# Side-chain changes at the interface between a nanobody and a NUDIX hydrolase

The surface covered by the binder was one face of a helix, together with the loops and strand beside it, on a NUDIX hydrolase from Alphaproteobacteria. The binder was a nanobody (VHH) of 113 residues. Every gain, loss and neutral effect described here, like every structure, was a computational estimate and not a measurement.

Target sequence, possibly a single domain of the protein: MVQSQIKPVAAVSVCVVRDGKVLLAKRANKRAFGMWSLPGGHIEYGEPVKTAALRELAEETGVTARIVRLLDCIDVIHKDRSGTVESHYVLTVFGAQWVSGTAIANSDASEVRWVRPEDIDSFAMTPGSGELIKRVVPVLTEI

Starting binder sequence: DVQLQASGGGSVQAGGSLRLSCVASQNISIFPVMGWYRQVPGSQRERVALIAGDLISYAGSVEGRFTISRDNAKNSIYLQMNNLKPEDSAVYYCRAIRGRNYWGQGTQVTVSS

Predicted complex (target, then binder):
């Protein structure tokens, strides 16, 4: 599965706000199939981090947004039962304001939805993403 | 459906300039991301320049020499290529992203030393 030399994977996600709601995407492949998270994905080699965030947003949702803030940089680390690290993502999280476009699921997303922060607990979220969203949304609503 | 028509390629001597055009069949304001890629035979397409909202990014190999621009009134994006080098020779493709990826048919750029 992983190469003989394991390295952290650089990734991005974007919390897009529109009218007090955040945009969520339902994972369509690989890990976390059927669970919800922020739009996002891997940073490609040589790709600036903000470009990656907006590219993934466009690929998964078709939405245009303006990045307004760096919200967080977090470790997403999964360990097996023995405590051995199975995967490590370094995830840069941006906050963005919706500019245009109707959200349409594509690429790594099977569904997309605008969700009120208070309703997030009713969604099957990828581990940690519900807590992340609740933590960062108050910062974005001041923008 | 969306169609992209790339043009403006051609042959030029090293140090010369070309301007590529990509005309869309629909209003380009609907695309969150548009840009230019290039490919030589036997290689993967590589990113040359992208416009993502207000952000513009370039591959390191072309930065300072190429300029991407967008003209919504003409449903077009452009790539101004200055100080061309033989290693810039490739088929250039325009790309638009809105959920799906849309690709133009490509236009050949050949730079002779």
């Amino acid at each position: 599965m992983v190469q003989s030399q394991i390295k952290p994977v650089a990734a991005v996600s974007v919390c897009v706000v529109r009218d007090g709601k955040v945009l969520l995407a339902k994972r369509a492949n690989k890990r976390a199939f059927g669970m919800w998270s922020l739009p996002g994905g891997h940073i490609e080699y040589g790709e600036p981090v903000k470009t990656a965030a907006l590219r993934e947003l466009a690929e998964e949702t078709g939405v245009t947004a303006r990045i307004v803030r760096l919200l967080d940089c977090i470790d997403v680390i999964h360990k097996d039962r023995s405590g051995t690290v199975e995967s490590h993502y370094v995830l840069t999280v941006f906050g963005a304001q919706w500019v245009s476009g109707t959200a349409i699921a594509n690429s790594d997303a099977s569904e997309v939805r605008w969700v009120r922060p208070e309703d997030i607990d009713s969604f099957a979220m990828t581990p940690g993403s519900g807590e992340l969203i609740k933590r960062v949304v108050p910062v974005l609503t001041e923008i | 459906d969306v169609q992209l028509q790339a043009s403006g390629g051609g042959s030029v001597q090293a140090g010369g300039s070309l301007r590529l055009s990509c005309v869309a069949s629909q209003n380009i304001s609907i695309f969150p991301v548009m840009g230019w890629y290039r490919q030589v035979p036997g290689s993967q397409r590589e990113r040359v320049a992208l416009i993502a909202g207000d952000l513009i990014s370039y591959a390191g190999s072309v930065e300072g020499r190429f300029t991407i621009s967008r003209d919504n009134a003409k449903n077009s994006i452009y790539l101004q290529m200055n100080n061309l080098k033989p290693e810039d020779s490739a088929v250039y493709y325009c790309r638009a992203i809105r959920g799906r990826n849309y690709w133009g048919q490509g236009t050949q750029v050949t730079v002779s030393s």

Residues were numbered sequentially along each chain, not by an antibody scheme. In the starting model, P32 of the binder's CDR1 lay against target A58, G62, V63 and T64, where the helix gave way to a loop and a strand, and binder V33 also met A58. From CDR2, A52 touched target L54, L55 covered target K50 and L54, and S57 rested on target P48. Framework R47 made a hydrogen bond to the backbone of target G46. From CDR3, R95 formed a salt bridge with target E59, while I97, R98 and G99 gathered around the end of the helix.

Each mutant was made from the best design at that point, called the reference, and was compared with it. The starting design was the first reference.

## The CDR3 edge of the interface

The first mutant, R100Y, replaced a binder arginine that only grazed target N106. For the binder in complex with the target, this was predicted to be an affinity-neutral change. The tyrosine made similarly faint contact with target I104, and binder R98 lost its packing against target G62. Position 100 was probably too peripheral for either side chain to contribute much, and the change was not kept.

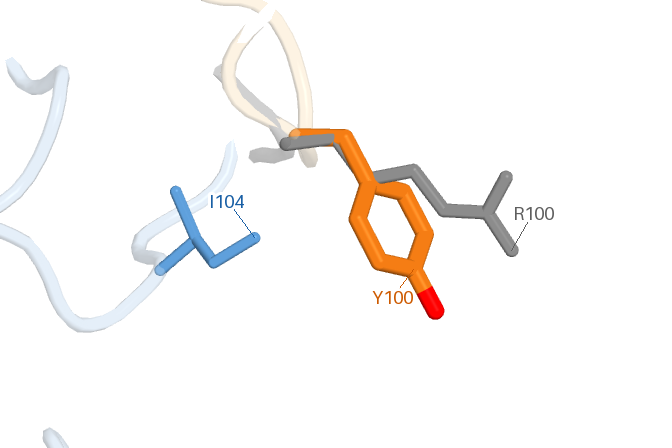
R100Y beside target I104, with the old binder laid onto the new pose, the old side chain in gray, the new one in orange and the target residue in blue. The close-ups each come from a single predicted structure, whose polar contacts are dashed; the text follows the consensus of the predictions, so the two can differ.

N101Y altered the next binder residue, an asparagine just within reach of target E59. After this change, the binder showed a loss in predicted affinity relative to the reference. The mutant could not be placed reliably on the target, so there were no new contacts to interpret. An aromatic ring may have been too bulky so near the salt bridge between binder R95 and target E59.

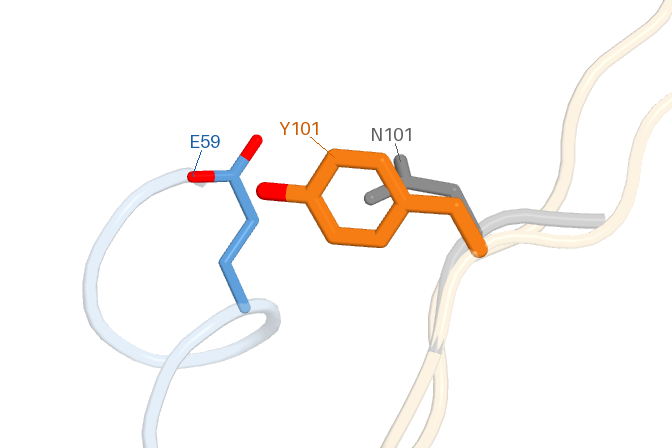
N101Y near target E59, with the mutant laid onto the earlier design's pose.

## CDR1 and CDR2 at the two ends of the helix

P32S put serine in place of the CDR1 proline that sat against target A58, G62, V63 and T64. The computed verdict was detrimental, and no dependable bound arrangement emerged. Proline offers a compact nonpolar ring and restricts its own backbone, and serine presumably gave up both advantages.

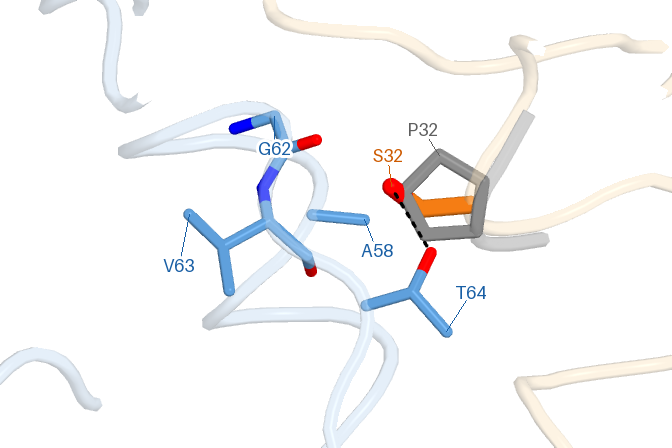
P32S with target A58, G62, V63 and T64.

P32I exchanged the same proline, on the same patch at the end of the helix, for a larger, branched hydrophobic residue. Predicted binding went down, and the position of the binder became uncertain. This suggested that nonpolar character alone could not stand in for the shape or rigidity of the ring.

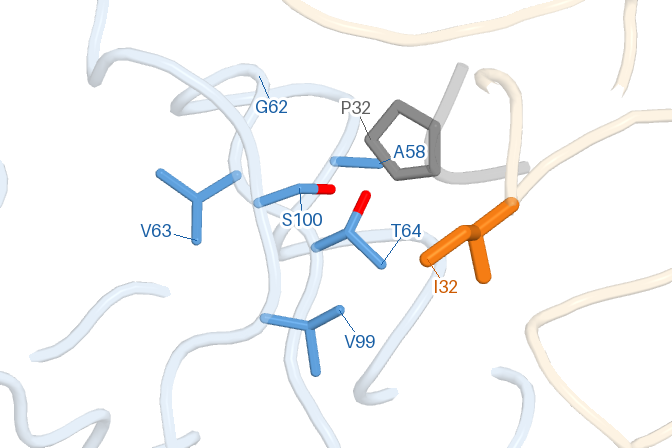
P32I with target A58, G62, V63, T64, V99 and S100.

At the other end of the helix, S57R replaced the CDR2 serine that rested on target P48. Relative to the reference, the mutant was expected to bind worse. Its model was too uncertain to show where the arginine went, but a long, charged side chain may have been hard to accommodate where a small one already reached the target.

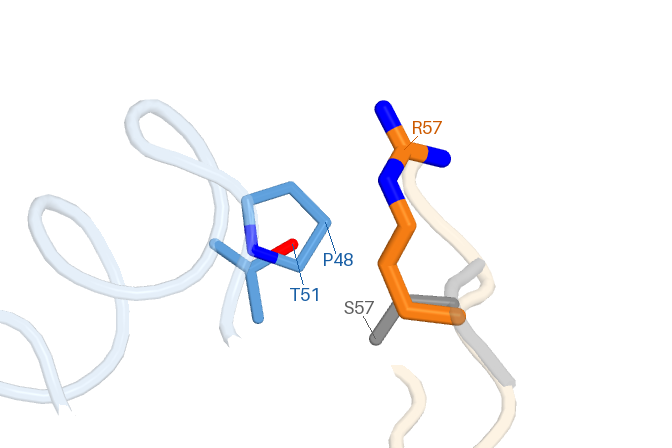
S57R with target P48 and T51.

P32V substituted valine, which is close to proline in size, for the binder ring that met target A58 and G62 through T64. In the modelled complex this was an affinity-reducing change, and it yielded no trustworthy geometry. Roughly matching the volume of proline thus seemed insufficient, which pointed to the ring itself and its restraint on CDR1.

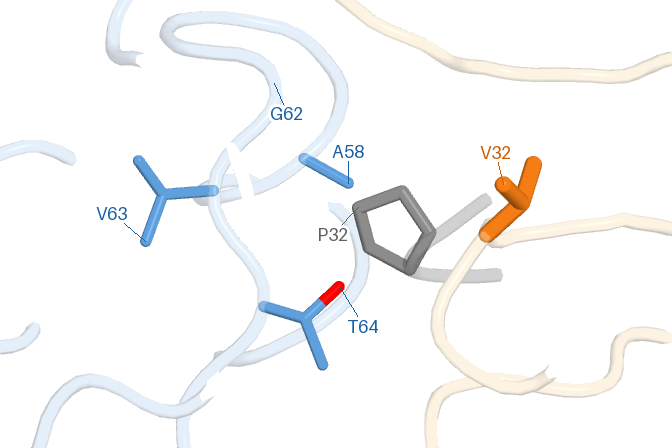
P32V with target A58, G62, V63 and T64.

## CDR3 at the C-terminal end of the helix

N101F placed phenylalanine at the binder position where asparagine brushed target E59. The binder then showed a computed loss in affinity against the reference, with no well-defined placement. Since phenylalanine lacks the hydroxyl of tyrosine, the difficulty shared by the two mutants was more likely the bulky ring or the removal of the small polar amide.

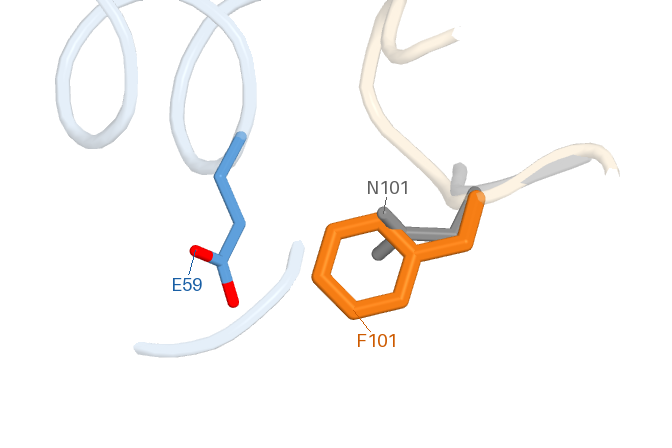
N101F beside target E59.

G99D added a short acidic side chain to the CDR3 glycine, whose backbone was hydrogen-bonded to the backbone of target A58. The prediction judged it detrimental, and the complex could not be modelled with confidence. A carboxylate here may have been repelled by target E59, or may have been costly to strip of water. The starting design remained the reference.

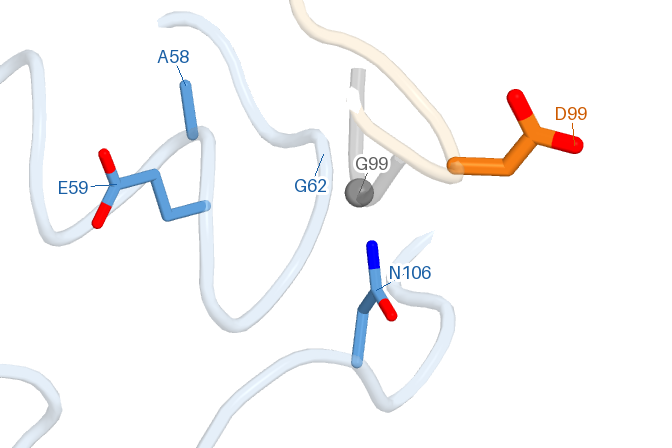
G99D with target A58, E59, G62 and N106.

G99I gave a branched hydrocarbon side chain to that same glycine, which held target A58 through its backbone alone. Predicted binding went up by a large margin, and the mutant became the reference. I99 kept the backbone hydrogen bond and added packing against target T61, G62, I104 and N106. Elsewhere, binder R47 gained contact with target P48, binder I97 reached target R55, and binder N101 formed a hydrogen bond to target E59, while binder V33 lost contact with target A58. The likely explanation was that isoleucine filled a space between the helix end and the neighbouring loop that glycine had left empty. The contrast with aspartate suggested that this space suited a nonpolar occupant.

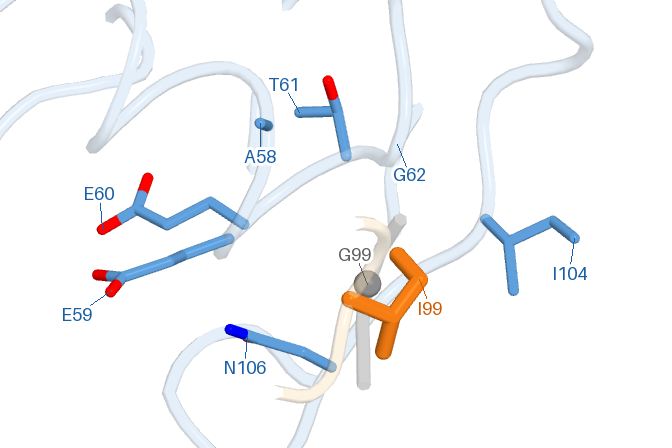
G99I with target A58 through G62, I104 and N106.

## The loops flanking the helix

In the reference carrying I99, P32R introduced a long, basic side chain where the binder's proline still lay on target A58, G62, V63 and T64. Relative to that reference, the mutant was predicted to bind far worse, and no reliable complex was obtained. This uncharged patch offered arginine no obvious partner, and CDR1 had again lost the restraint of the ring.

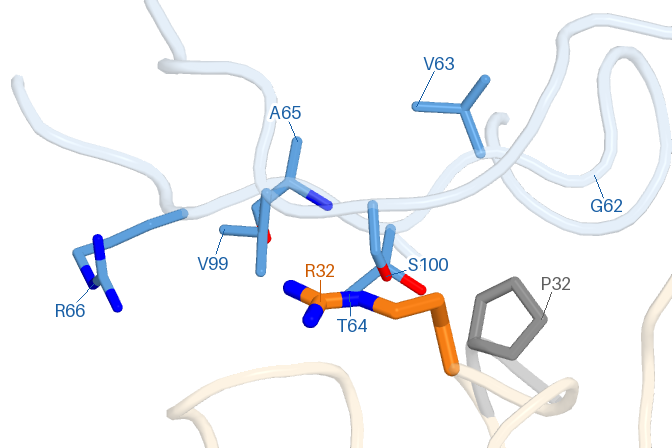
P32R near target G62 through R66, V99 and S100, with the mutant laid onto the earlier design's pose.

S57L replaced the CDR2 serine, which in this reference made a hydrogen bond to target T51. For the complex, it was computed to be a strongly affinity-reducing change. The binder's placement was unresolved, but a leucine side chain could not have made that hydrogen bond. As arginine had also been unfavorable, limited room was a plausible common cause.

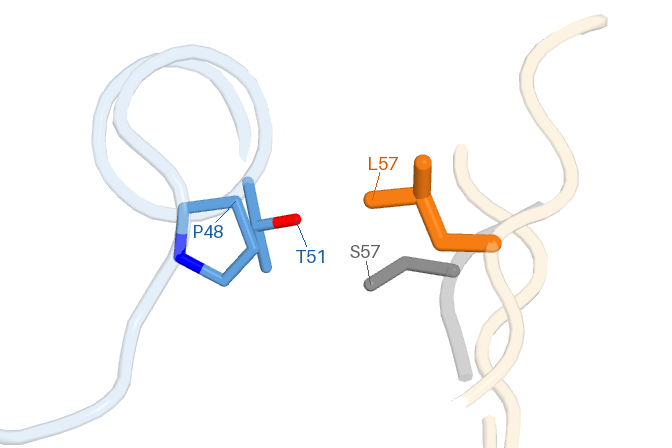
S57L with target P48 and T51.

P32L set leucine in place of the proline covering target A58 and the stretch from G62 to T64. After the change, the binder showed a large loss in predicted affinity and adopted no convincing bound position. Unlike valine and isoleucine, leucine does not branch next to the backbone, so such branching was unlikely to be the shared fault. Because the reference had changed, the larger loss did not establish that leucine was less suitable than those residues.

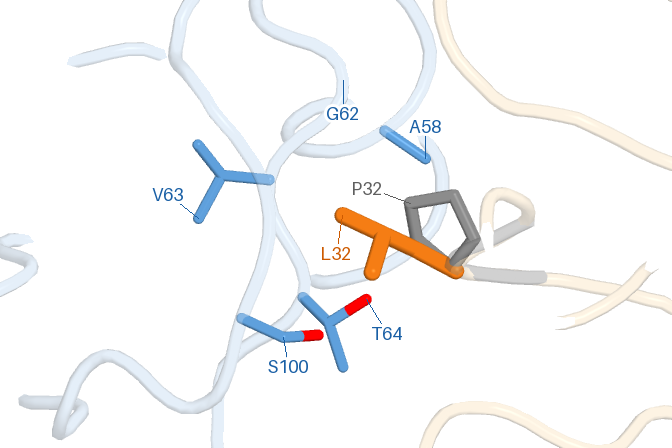
P32L near target A58, G62, V63, T64 and S100, with the mutant laid onto the earlier design's pose.

I99L exchanged the CDR3 isoleucine, which was bonded to the backbone of target A58 and nestled against target T61, G62, I104 and N106, for its isomer. The computed verdict was beneficial, and L99 was carried forward in the new reference. Leucine preserved all of these contacts and added a backbone hydrogen bond with target N106. Moving the branch point one carbon outward may have let the loop settle into a better geometry while keeping the space filled.

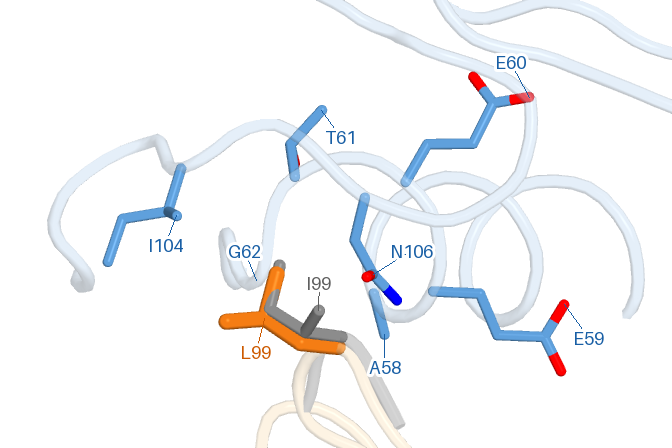
I99L with target A58 through G62, I104 and N106.

P32H offered a flat, polar imidazole in place of the proline ring on target A58, G62, V63 and T64. Modelled binding went down sharply, and no contacts could be assigned with confidence. A ring of another kind was apparently no substitute for one that closes onto the backbone.

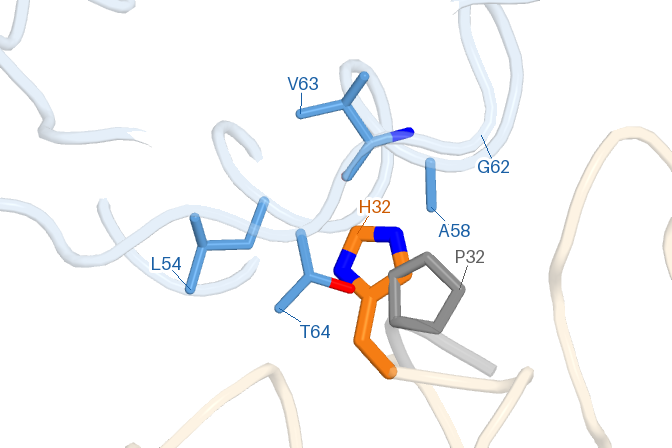
P32H with target L54, A58, G62, V63 and T64.

## CDR2 over the strand and the helix face

G53L added a leucine side chain to a CDR2 glycine that only skimmed target T64. Relative to the reference, the mutant was expected to bind about the same. L53 lay against target T64, R66 and V99. Binder V33 gained contact with target L54 and binder R98 made a hydrogen bond to the backbone of target G62, but binder A52 lost its contact with L54. The contacts did not clearly explain the neutral result, although the loss on the helix may have offset the additions. Glycine was retained.

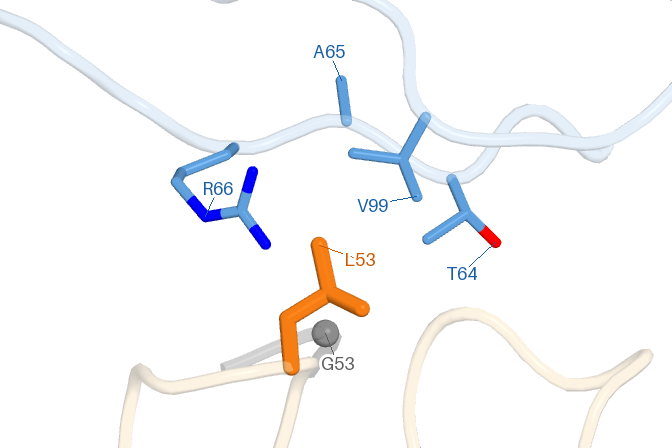
G53L with target T64, A65, R66 and V99.

A52L enlarged the adjacent CDR2 alanine, which touched target L54. For the binder in complex with the target, this was predicted to be an affinity-enhancing change, and the mutant became the reference. L52 kept the contact with target L54 and extended to target T51, about one helical turn away. The longer side chain probably covered nonpolar surface on the helix that the methyl group of alanine could not reach.

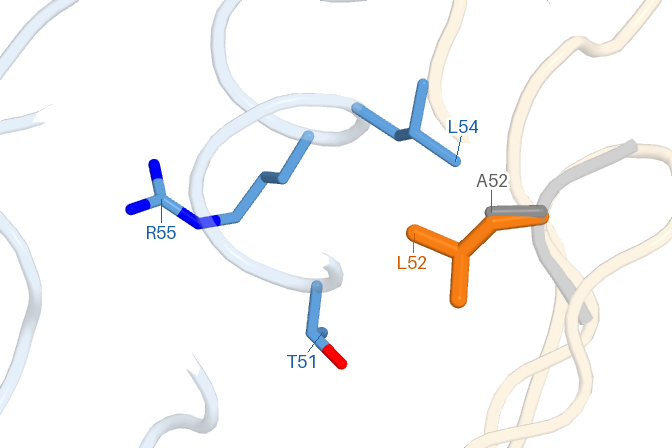
A52L with target T51, L54 and R55.

## The interface as a whole

The best design overall was A52L+G99L, with position 99 having passed through isoleucine. It was predicted to bind far better than the starting design, and its interface was modelled with confidence. That model also contained a salt bridge from binder D54 to target R66 and a hydrogen bond from binder R98 to the backbone of target T102, neither of which could be assigned to a particular change.

Final binder sequence: DVQLQASGGGSVQAGGSLRLSCVASQNISIFPVMGWYRQVPGSQRERVALILGDLISYAGSVEGRFTISRDNAKNSIYLQMNNLKPEDSAVYYCRAIRLRNYWGQGTQVTVSS

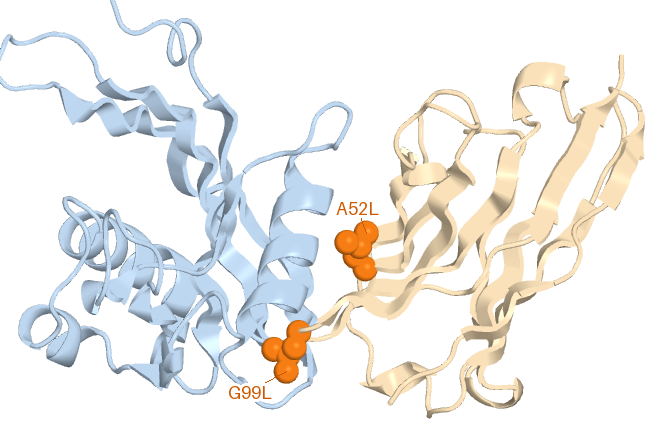
The whole final complex, with the target in pale blue, the binder in pale orange and the side chains changed by A52L+G99L as orange spheres.

The predictions favored a binder that laid aliphatic side chains along the target helix and into the space at its end. The largest gain came at binder position 99, where leucine was preferred to isoleucine against target T61, G62, I104 and N106. Leucine was also favored at binder position 52, over target T51 and L54. Binder L55 and I97 completed the packing on the helix, and R47, D54 and R95 supplied polar links to target G46, R66 and E59, respectively, although these positions were never varied.

Elsewhere the predictions favored keeping proline at binder position 32, a small hydrogen-bonding serine at 57 and asparagine at 101. Leucine at 53 and tyrosine at 100 brought no predicted benefit. The changes to avoid were replacement of P32, large side chains at 57, aromatic rings at 101 and an acidic residue at 99.